Mutations at the interface between a helical minibinder and a DUF4352 domain-containing protein

The target is a DUF4352 domain-containing protein from Jeotgalicoccus, and the binder is a minibinder of 68 residues.

Target sequence: MKRLLSLFILTLFLTACTIDSSEDKNTQKSEIPAPEPTEEVKTETLPEEEVPEDDRLQFGESAEIDDIELTIHDAEFTKERIPDHFETFEYVIKLSVTYKNNSAVVFPAGRDITITVNDETEATYYDMEGTLLQDVNQGESVTGDIYYAFNGQPEKITAKFEPLLNTEDEHTLFNVFPE

Starting binder sequence: NDLSEEELEEREFEARAILARLYRDNGGSNKFKKSGKKILKEALENPGISVEEVEEQMRRALEEALRQ

Backbone model:
Amino acid sequence: MKRLLSLFILTLFLTACTIDSSEDKNTQKSEIPAPEPTEEVKTETLPEEEVPEDDRLQFGESAEIDDIELTIHDAEFTKERIPDHFETFEYVIKLSVTYKNNSAVVFPAGRDITITVNDETEATYYDMEGTLLQDVNQGESVTGDIYYAFNGQPEKITAKFEPLLNTEDEHTLFNVFPE
Amino acid sequence: NDLSEEELEEREFEARAILARLYRDNGGSNKFKKSGKKILKEALENPGISVEEVEEQMRRALEEALRQ
């Protein structure tokens, strides 16, 4: 939809300057590594128990959180790709969904479903032309497709619905079986 | 003394509308989504925070999210 024009500063900061003199190979092979920021999750280490796969929702079932109702109808792998895209992905799936807005607020639909592959990789939104990304007025329903891209053989795909207006981190999990 | 139940409901509606608008108009950033929802939660729990203060906090959170 819209991109972040304010990225001016970011792009300039990627300047060749750092790359140029860069850390070059000579140095560094393993220093990546100080990777144990132990703090940020310690208090959150008690994530709520995730719903087992057998109790998650299936295609055609609906979840409603804060008066926003989501139904995931199906998913399919597609060979469609954004023309001339600078990034390629091994897999793209199309998720077909319906939002119904039973709330009192206009709801910006299309970014409330997170796709996780193999319980470890979060898929990237893949904004094909026609992707559902729009406001849903009170009392209205919208049906459309949302595309996600990822790499790596998918053995398990989970969709997490977590609407924007929910302040208690309430979510619902769906099993996703693309065709 | 000031805040009737109707006024509280209107305030909550306005706070939610601010979040939705800022989120939509700025590309749906996941980092802003997380911080914006936290600000909304605090505002709903603390009626003394004005709608103007809520918007200011959310705009600051948005700026921080876009900086990254």
């Amino acid at each position: 939809m819209k991109r972040l024009l304010s990225l001016f500063i970011l792009t300039l900061f990627l300047t060749a300057c750092t790359i140029d003199s860069s850390e070059d190979k000579n140095t560094q092979k393993s220093e990546i590594p100080a990777p144990e920021p132990t703090e940020e999750v310690k208090t959150e280490t008690l994530p709520e128990e995730e719903v087992p796969e057998d109790d998650r929702l299936q295609f055609g079932e609906s979840a409603e959180i804060d008066d926003i109702e989501l139904t995931i109808h199906d998913a399919e792998f597609t060979k469609e790709r954004i023309p001339d895209h600078f990034e390629t992905f091994e897999y793209v799936i199309k998720l077909s969904v319906t939002y119904k807005n039973n709330s009192a607020v206009v709801f910006p639909a299309g970014r409330d479903i997170t796709i996780t592959v193999n319980d470890e990789t979060e898929a990237t939104y893949y904004d094909m032309e026609g992707t559902l990304l729009q406001d849903v007025n009170q009392g209205e329903s919208v049906t459309g497709d949302i595309y996600y891209a990822f790499n790596g053989q998918p053995e398990k795909i989970t969709a997490k619905f977590e609407p924007l207006l929910n302040t208690e981190d309430e979510h619902t999990l769906f099993n996703v079986f693309p065709e | 003394n000031d805040l009737s139940e109707e006024e509280l409901e209107e305030r909550e509606f306005e706070a939610r509308a601010i979040l939705a608008r800022l989120y939509r108009d700025n590309g749906g950033s996941n980092k802003f989504k997380k911080s914006g929802k936290k600000i909304l939660k605090e505002a709903l729990e603390n009626p003394g925070i004005s709608v103007e203060e809520v918007e200011e906090q959310m705009r600051r959170a948005l700026e921080e999210a876009l900086r990254q």

Every structure and outcome described here was computed by a structure prediction model, and none has been tested in the laboratory.

The site on the target combined strand residues Pro108, Gln134 and Asp135 with loop residues from three stretches: Ala104 to Val106, Arg111 and Asp112, and Glu162 to Glu168. Leu133 lay beside them. It therefore offered greasy side chains, exposed loop backbone and several acidic groups.

The starting binder met this surface with two helices. On helix 1, Phe13 packed on Val105, Arg16 on Leu165, Leu19 on Leu164 and Ala20 on Pro108. Tyr23 packed on Arg111 and Leu164 and hydrogen-bonded to the backbone of Arg111, while Arg24 formed a salt bridge with Asp135. On helix 2, Lys33 and Lys37 reached the Glu162 to Asn166 loop, Leu40 and Lys41 packed on Thr167, and Lys41 also paired with Glu168. Glu45 sat near Glu168, a like charge.

The first candidate carried Asp25Ala + Asn30Glu. In the starting binder, Asp25, on helix 1, had no steady target contact, and Asn30, on helix 2, only grazed the target's Glu122. Predicted binding was reduced, and the starting design remained the incumbent. The model did not settle on a placement for this candidate, so no new contacts can be read. Glutamate near Glu122 would add like charge, which may have contributed.

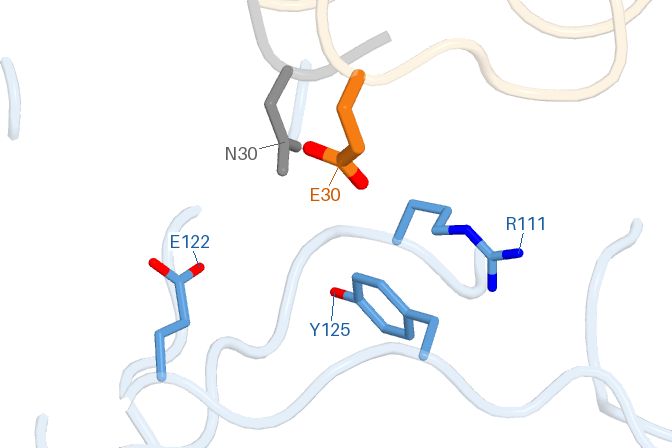
Asn30Glu, with the old side chain in gray, the new one in orange and the target's Arg111, Glu122 and Tyr125 in blue. Dashes in these pictures mark polar contacts in a single prediction; the description keeps to bonds found in a majority of the models.

Next came Tyr23Met + Asn26Ser, again on the starting design. Tyr23 contacted Arg111 and Leu164, whereas Asn26, near the end of helix 1, touched nothing steadily. The candidate scored below the incumbent, which was kept. Its placement was uncertain too. Methionine has neither the aromatic ring nor the hydroxyl of tyrosine, a possible reason for the loss.

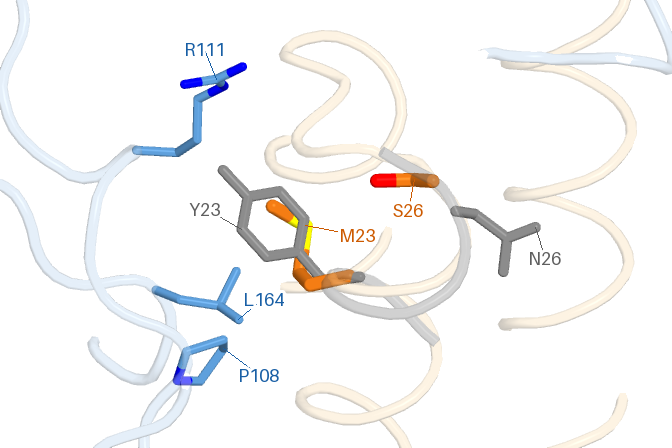
Tyr23Met and Asn26Ser laid onto the earlier pose, with the target's Pro108, Arg111 and Leu164.

Tyr23Met was then combined with Lys41Leu. Lys41 had packed on the target's Thr167 and paired with Glu168. Predicted binding was essentially unchanged, and the incumbent stayed. The binder shifted: Met23 packed on Leu165, Leu41 kept Thr167 but could not keep the salt bridge, and Arg16 gained one with the target's Asp66. Leu19, Ala20 and Lys33 lost their packing contacts. These gains and losses may roughly have cancelled.

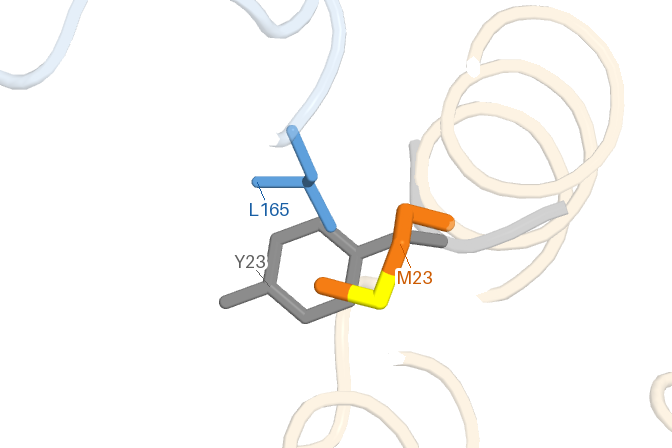
Tyr23Met, with the old binder laid onto the new pose, near the target's Leu165.

The following candidate paired Arg16Leu with Leu40Thr. Arg16 packed on the target's Leu165 from helix 1, and Leu40 packed on Thr167 from helix 2. By the model it was less likely to bind than the incumbent, which was retained. No dependable pose emerged. Threonine is smaller and less greasy than leucine, so weaker packing at position 40 is one plausible cause.

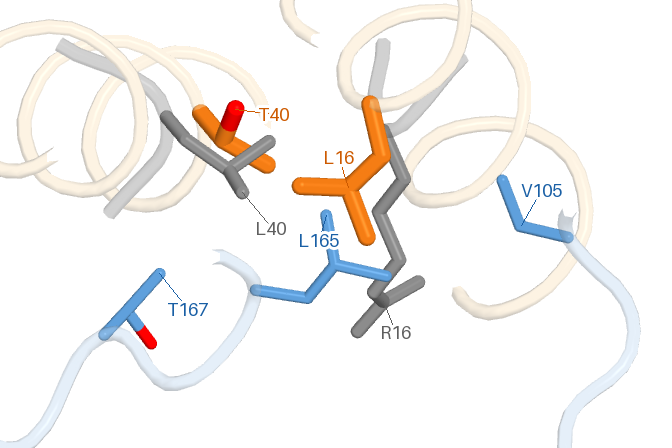
Arg16Leu and Leu40Thr laid onto the earlier pose, with the target's Val105, Leu165 and Thr167.

Position 40 changed again in Leu40Lys + Glu45Ala. The second mutation removed the acidic Glu45 that sat near the target's Glu168. This candidate was predicted to bind more weakly, and the incumbent was unchanged. The model again left the placement unresolved. Removing a like charge might have been expected to help, so the cost may lie in replacing greasy Leu40 with a charged side chain, though the pair does not separate the two effects.

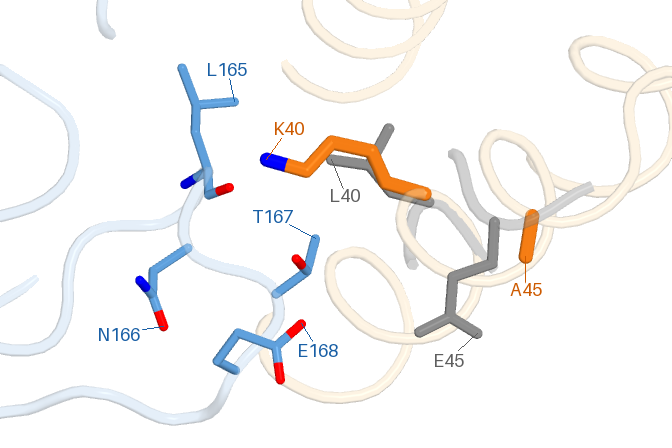
Leu40Lys and Glu45Ala laid onto the earlier pose, with the target's Leu165, Asn166, Thr167 and Glu168.

Two helix 1 positions without steady target contacts were altered in Glu5Pro + Ala15Ile. Predicted binding was weaker than the incumbent's, so the starting design stayed in place. With no reliable pose, contacts cannot explain the result. Proline commonly disrupts helices, which makes damage to the binder's own fold a reasonable suspicion.

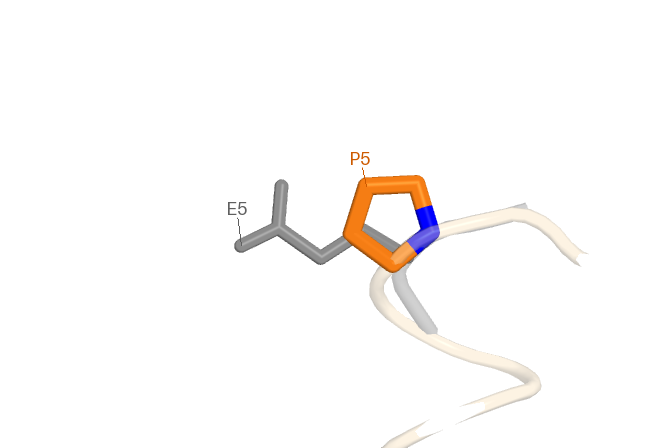
Glu5Pro laid onto the earlier pose, with no target residue close enough to be drawn.

The next candidate carried Leu19Phe + Gly28Tyr. Leu19 packed on the target's Leu164, while Gly28, in the loop between the helices, had no steady contact. It was predicted to bind much more tightly than the starting design and became the new incumbent. Phe19 packed on both Leu164 and Leu165, and Tyr28 packed on Arg111 and Leu133. The pose also shifted, and Lys37 gained a hydrogen bond to the backbone of Leu164. Larger aromatic side chains probably covered more of the greasy surface, but the two contributions cannot be separated.

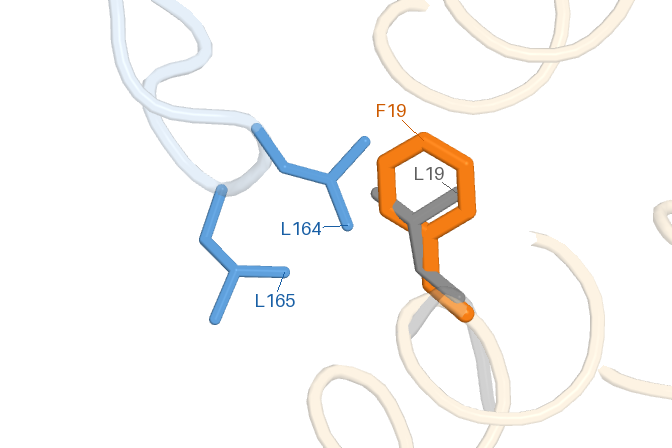
Leu19Phe beside the target's Leu164 and Leu165.

On this new incumbent, Asn30Glu returned, now with Lys37Arg. Asn30 had no steady contact in the new pose. Lys37 paired with the target's Glu162, packed on Leu164 and hydrogen-bonded to the backbone of Pro163, Leu164 and Asn166. Predicted binding was improved, and both mutations were carried forward. Arg37 kept those interactions and added packing on Glu162 and a hydrogen bond to its backbone; Glu30 only grazed Arg111. Arginine's larger, multiply hydrogen-bonding head group suits this exposed loop backbone, a likely but not isolated source of the gain.

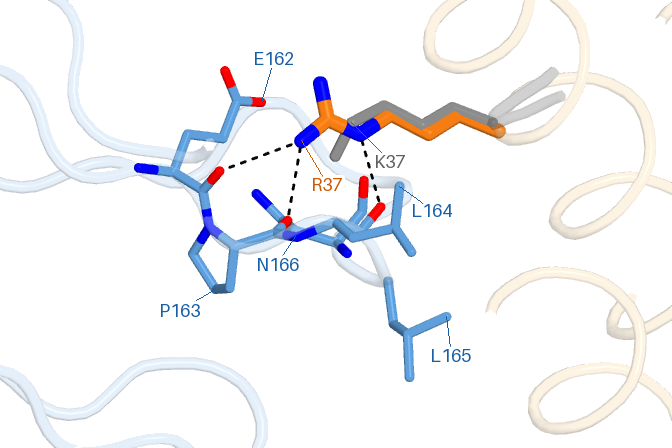
Lys37Arg among the target's Glu162, Pro163, Leu164, Leu165 and Asn166.

Glu12Gln + Arg16Gln removed two charges from helix 1. Glu12 had no steady target contact, and Arg16 packed on Leu165. The candidate scored level with the incumbent, which was kept. After a shift in pose, Gln16 packed on both Val105 and Leu165, while Gln12 still made no steady contact. Since Arg16 had been packing rather than pairing with an acid, its charge may matter little here.

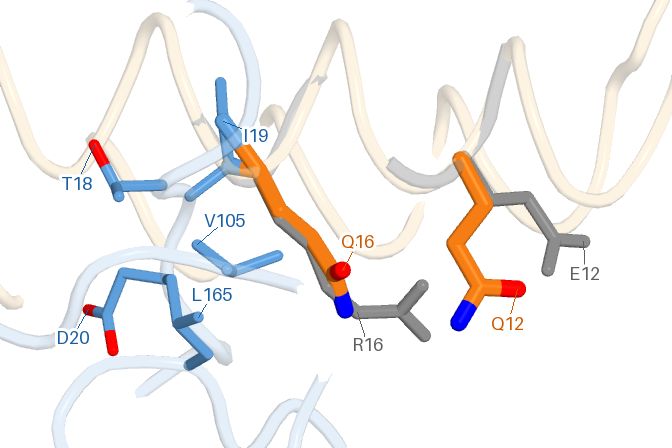
Glu12Gln and Arg16Gln, with the old binder laid onto the new pose, near the target's Val105 and Leu165.

Phe13Ile + Ala17Ser followed, also on helix 1. Phe13 packed on the target's Ala104 and Val105, and Ala17 lightly brushed Val105. There was no meaningful change in predicted binding, and the incumbent stood. Ile13 kept Ala104 but lost its packing on Val105, Ser17 still brushed Val105, and Arg24 no longer packed on Pro108. These losses would suggest a penalty, so the contacts do not explain the tie.

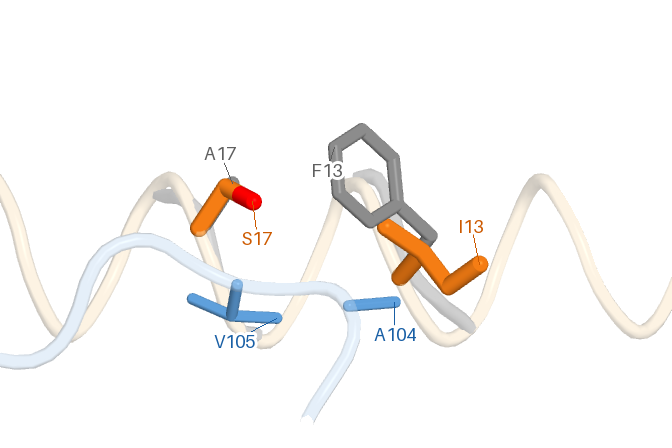
Phe13Ile and Ala17Ser beside the target's Ala104 and Val105.

Larger side chains were introduced by Phe19Trp + Ala20Leu. Phe19 covered Leu164 and Leu165, and small Ala20 rested on Pro108. Predicted binding was reduced, leaving the incumbent in place. Leu20 packed on five target residues, from Val105 to Leu165, but Trp19 was left with only a hydrogen bond to the backbone of Leu164, and Arg37 lost its hydrogen bonds to the backbone of Glu162 and Pro163. The added bulk may have gained local packing at the expense of the neighboring fit.

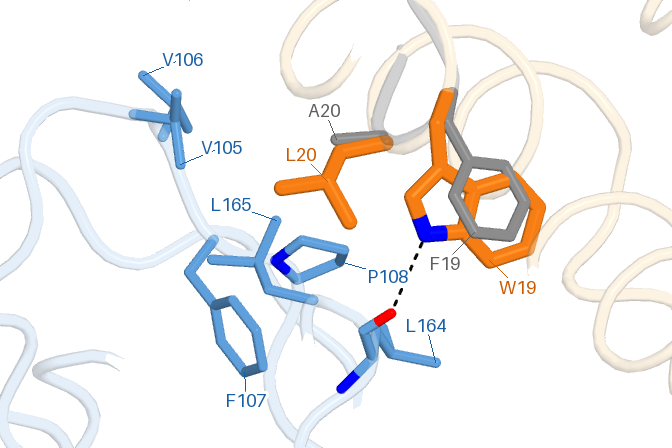
Phe19Trp and Ala20Leu, with the old binder laid onto the new pose, near the target's Val105, Pro108, Leu164 and Leu165.

Tyr28Phe + Leu40Gln was tried next. Tyr28 packed on Arg111 and Leu133, and Leu40 on Leu165 and Thr167. The candidate scored far below the incumbent, which did not change. Phe28 kept both its contacts, whereas Gln40 lost Leu165. Elsewhere, Phe19 lost Leu165 and Lys41 lost its salt bridge with Glu168. A polar side chain at position 40 may fit this greasy contact poorly, although losing the tyrosine hydroxyl cannot be excluded as a factor.

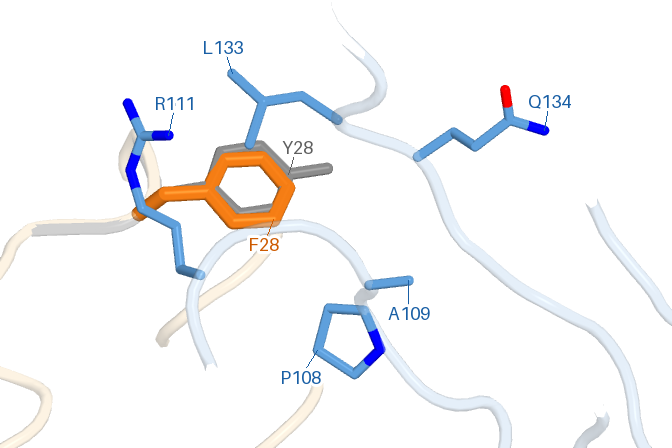
Tyr28Phe, with the old binder laid onto the new pose, near the target's Arg111, Leu133 and Gln134.

Glu30Asp + Lys33Glu altered the start of helix 2. Glu30 grazed Arg111, while Lys33 packed on Leu164 and hydrogen-bonded to the backbone of Arg111. By the model, this candidate was much less likely to bind, and the incumbent remained. Asp30 lost its light contact. Glu33 still packed on Leu164 but no longer made the hydrogen bond. Reversing the charge at 33 beside a site rich in acids is a probable contributor.

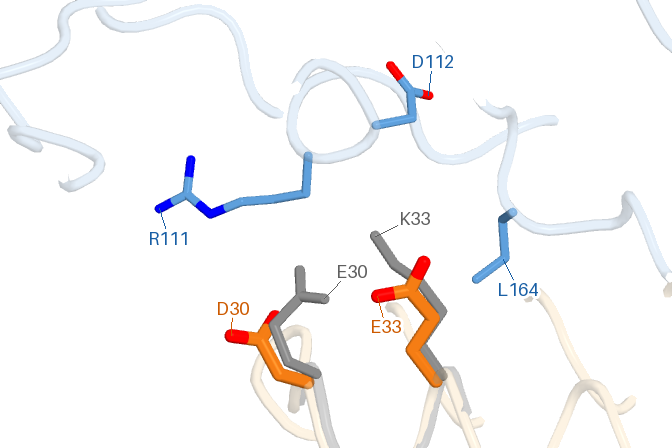
Glu30Asp and Lys33Glu near the target's Arg111, Asp112 and Leu164.

Ala20Gly + Tyr23Met reduced two side chains on helix 1. Ala20 packed on Pro108, and Tyr23 on Pro108 and Leu164. Predicted binding was far weaker, so the incumbent was retained. Gly20 merely grazed Pro108 and Leu165, and Met23 kept only Leu164. Arg16, Phe19 and Arg24 each lost a packing contact as well. Less side-chain surface against Pro108 is consistent with the drop.

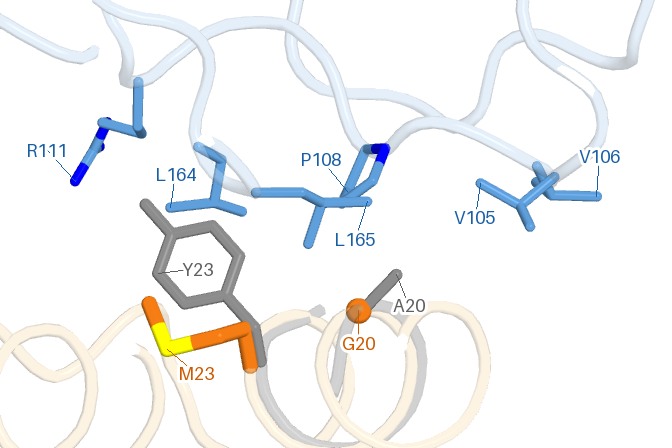
Ala20Gly and Tyr23Met near the target's Pro108, Arg111, Leu164 and Leu165.

Ala20Glu + Glu30Trp changed Ala20, still packed on Pro108, and Glu30, still grazing Arg111. The candidate was predicted to bind much more weakly than the incumbent, which stayed. No trustworthy pose was obtained. A larger, charged side chain where alanine had rested on proline is a plausible cause.

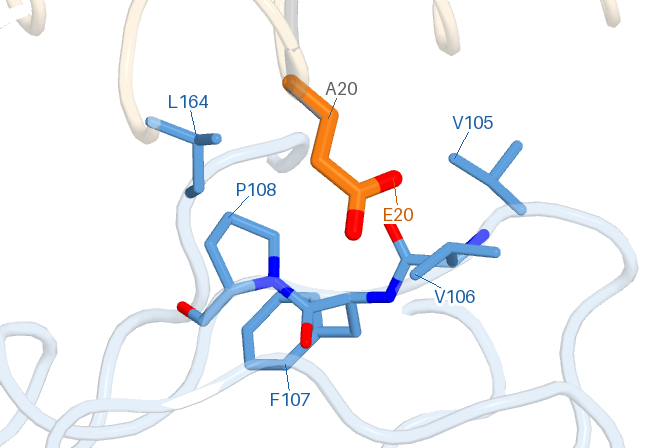
Ala20Glu laid onto the earlier pose, with the target's Val105, Phe107, Pro108 and Leu164.

In Ala20Phe + Arg37Phe, the same alanine was replaced together with Arg37, which held the salt bridge to Glu162 and hydrogen bonds along the Glu162 to Asn166 loop. Predicted binding fell sharply, and the incumbent was kept. The placement could not be resolved. Phenylalanine cannot supply arginine's charge or side-chain hydrogen bonds, a likely part of the loss.

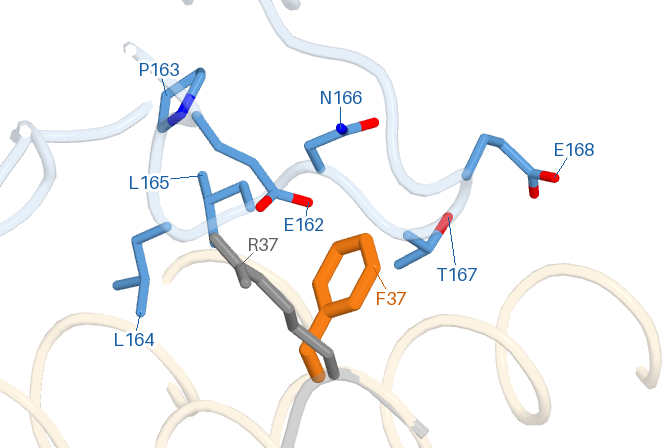
Arg37Phe laid onto the earlier pose, with the target's Glu162, Pro163, Leu164 and Asn166.

Arg24Gly + Leu40Phe joined changes on both helices. Arg24 packed on Pro108 and Asp135 and formed a salt bridge with Asp135; Leu40 packed on Leu165 and Thr167. The candidate scored far below the incumbent, which was not replaced. Gly24 only grazed Pro108, while Phe40 kept both of Leu40's contacts. Arg21 took over the salt bridge with Asp135, but Lys41 lost its own with Glu168. Losing a long, charged side chain at 24 may have cost more than the shifted pose recovered.

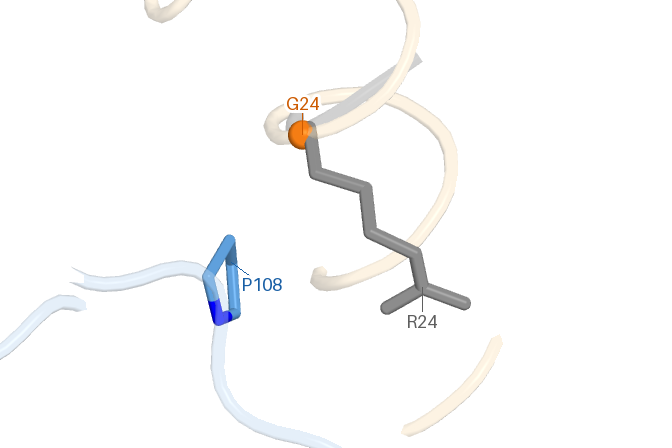
Arg24Gly, with the old binder laid onto the new pose, near the target's Pro108.

The best design overall was therefore the incumbent carrying Leu19Phe, Gly28Tyr, Asn30Glu and Lys37Arg, with predicted binding far stronger than the starting design's.

Final binder sequence: NDLSEEELEEREFEARAIFARLYRDNGYSEKFKKSGRKILKEALENPGISVEEVEEQMRRALEEALRQ

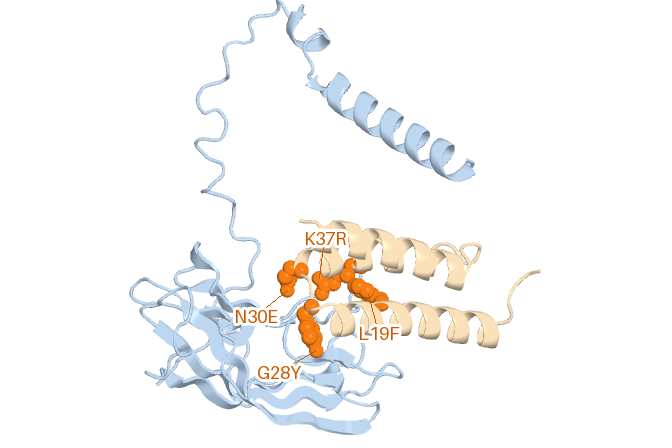
The whole final complex, with the target in pale blue, the binder in pale orange and the side chains that differ from the start as orange spheres.

The predictions favor a binder that covers the target's greasy patches and also answers its acids and exposed loop backbone. Phe19 and Leu40 serve Leu164, Leu165 and Thr167. Phenylalanine at 19 came with a large gain, and tryptophan there with a loss. At 40, threonine, lysine, glutamine and phenylalanine all appeared in losing pairs, so leucine is the safest choice, although phenylalanine kept its contacts.

Against Pro108, Ala20 is best left alone: glycine, leucine, glutamate and phenylalanine each appeared in a losing candidate, always beside another mutation. An aromatic side chain at 23 is favored more cautiously, since methionine lost twice but tied once. Tyr28 fills a spot by Arg111 and Leu133 that glycine left empty.

Basic side chains suit positions 24, 33, 37 and 41, where they face Asp135, the backbone of Arg111, the Glu162 to Asn166 loop and Glu168. Arginine looks especially apt at 37. The case at 41 is weaker, because leucine there was tolerated in a tied pair. Positions 13 and 16 also seem forgiving, given the ties with isoleucine and glutamine, but leucine at 16 appeared in a losing pair.

What to avoid, on these predictions, is acid at 33, loss of the basic group at 37, and changes in size or charge at 20. Because mutations came in pairs, these remain working guides rather than isolated effects.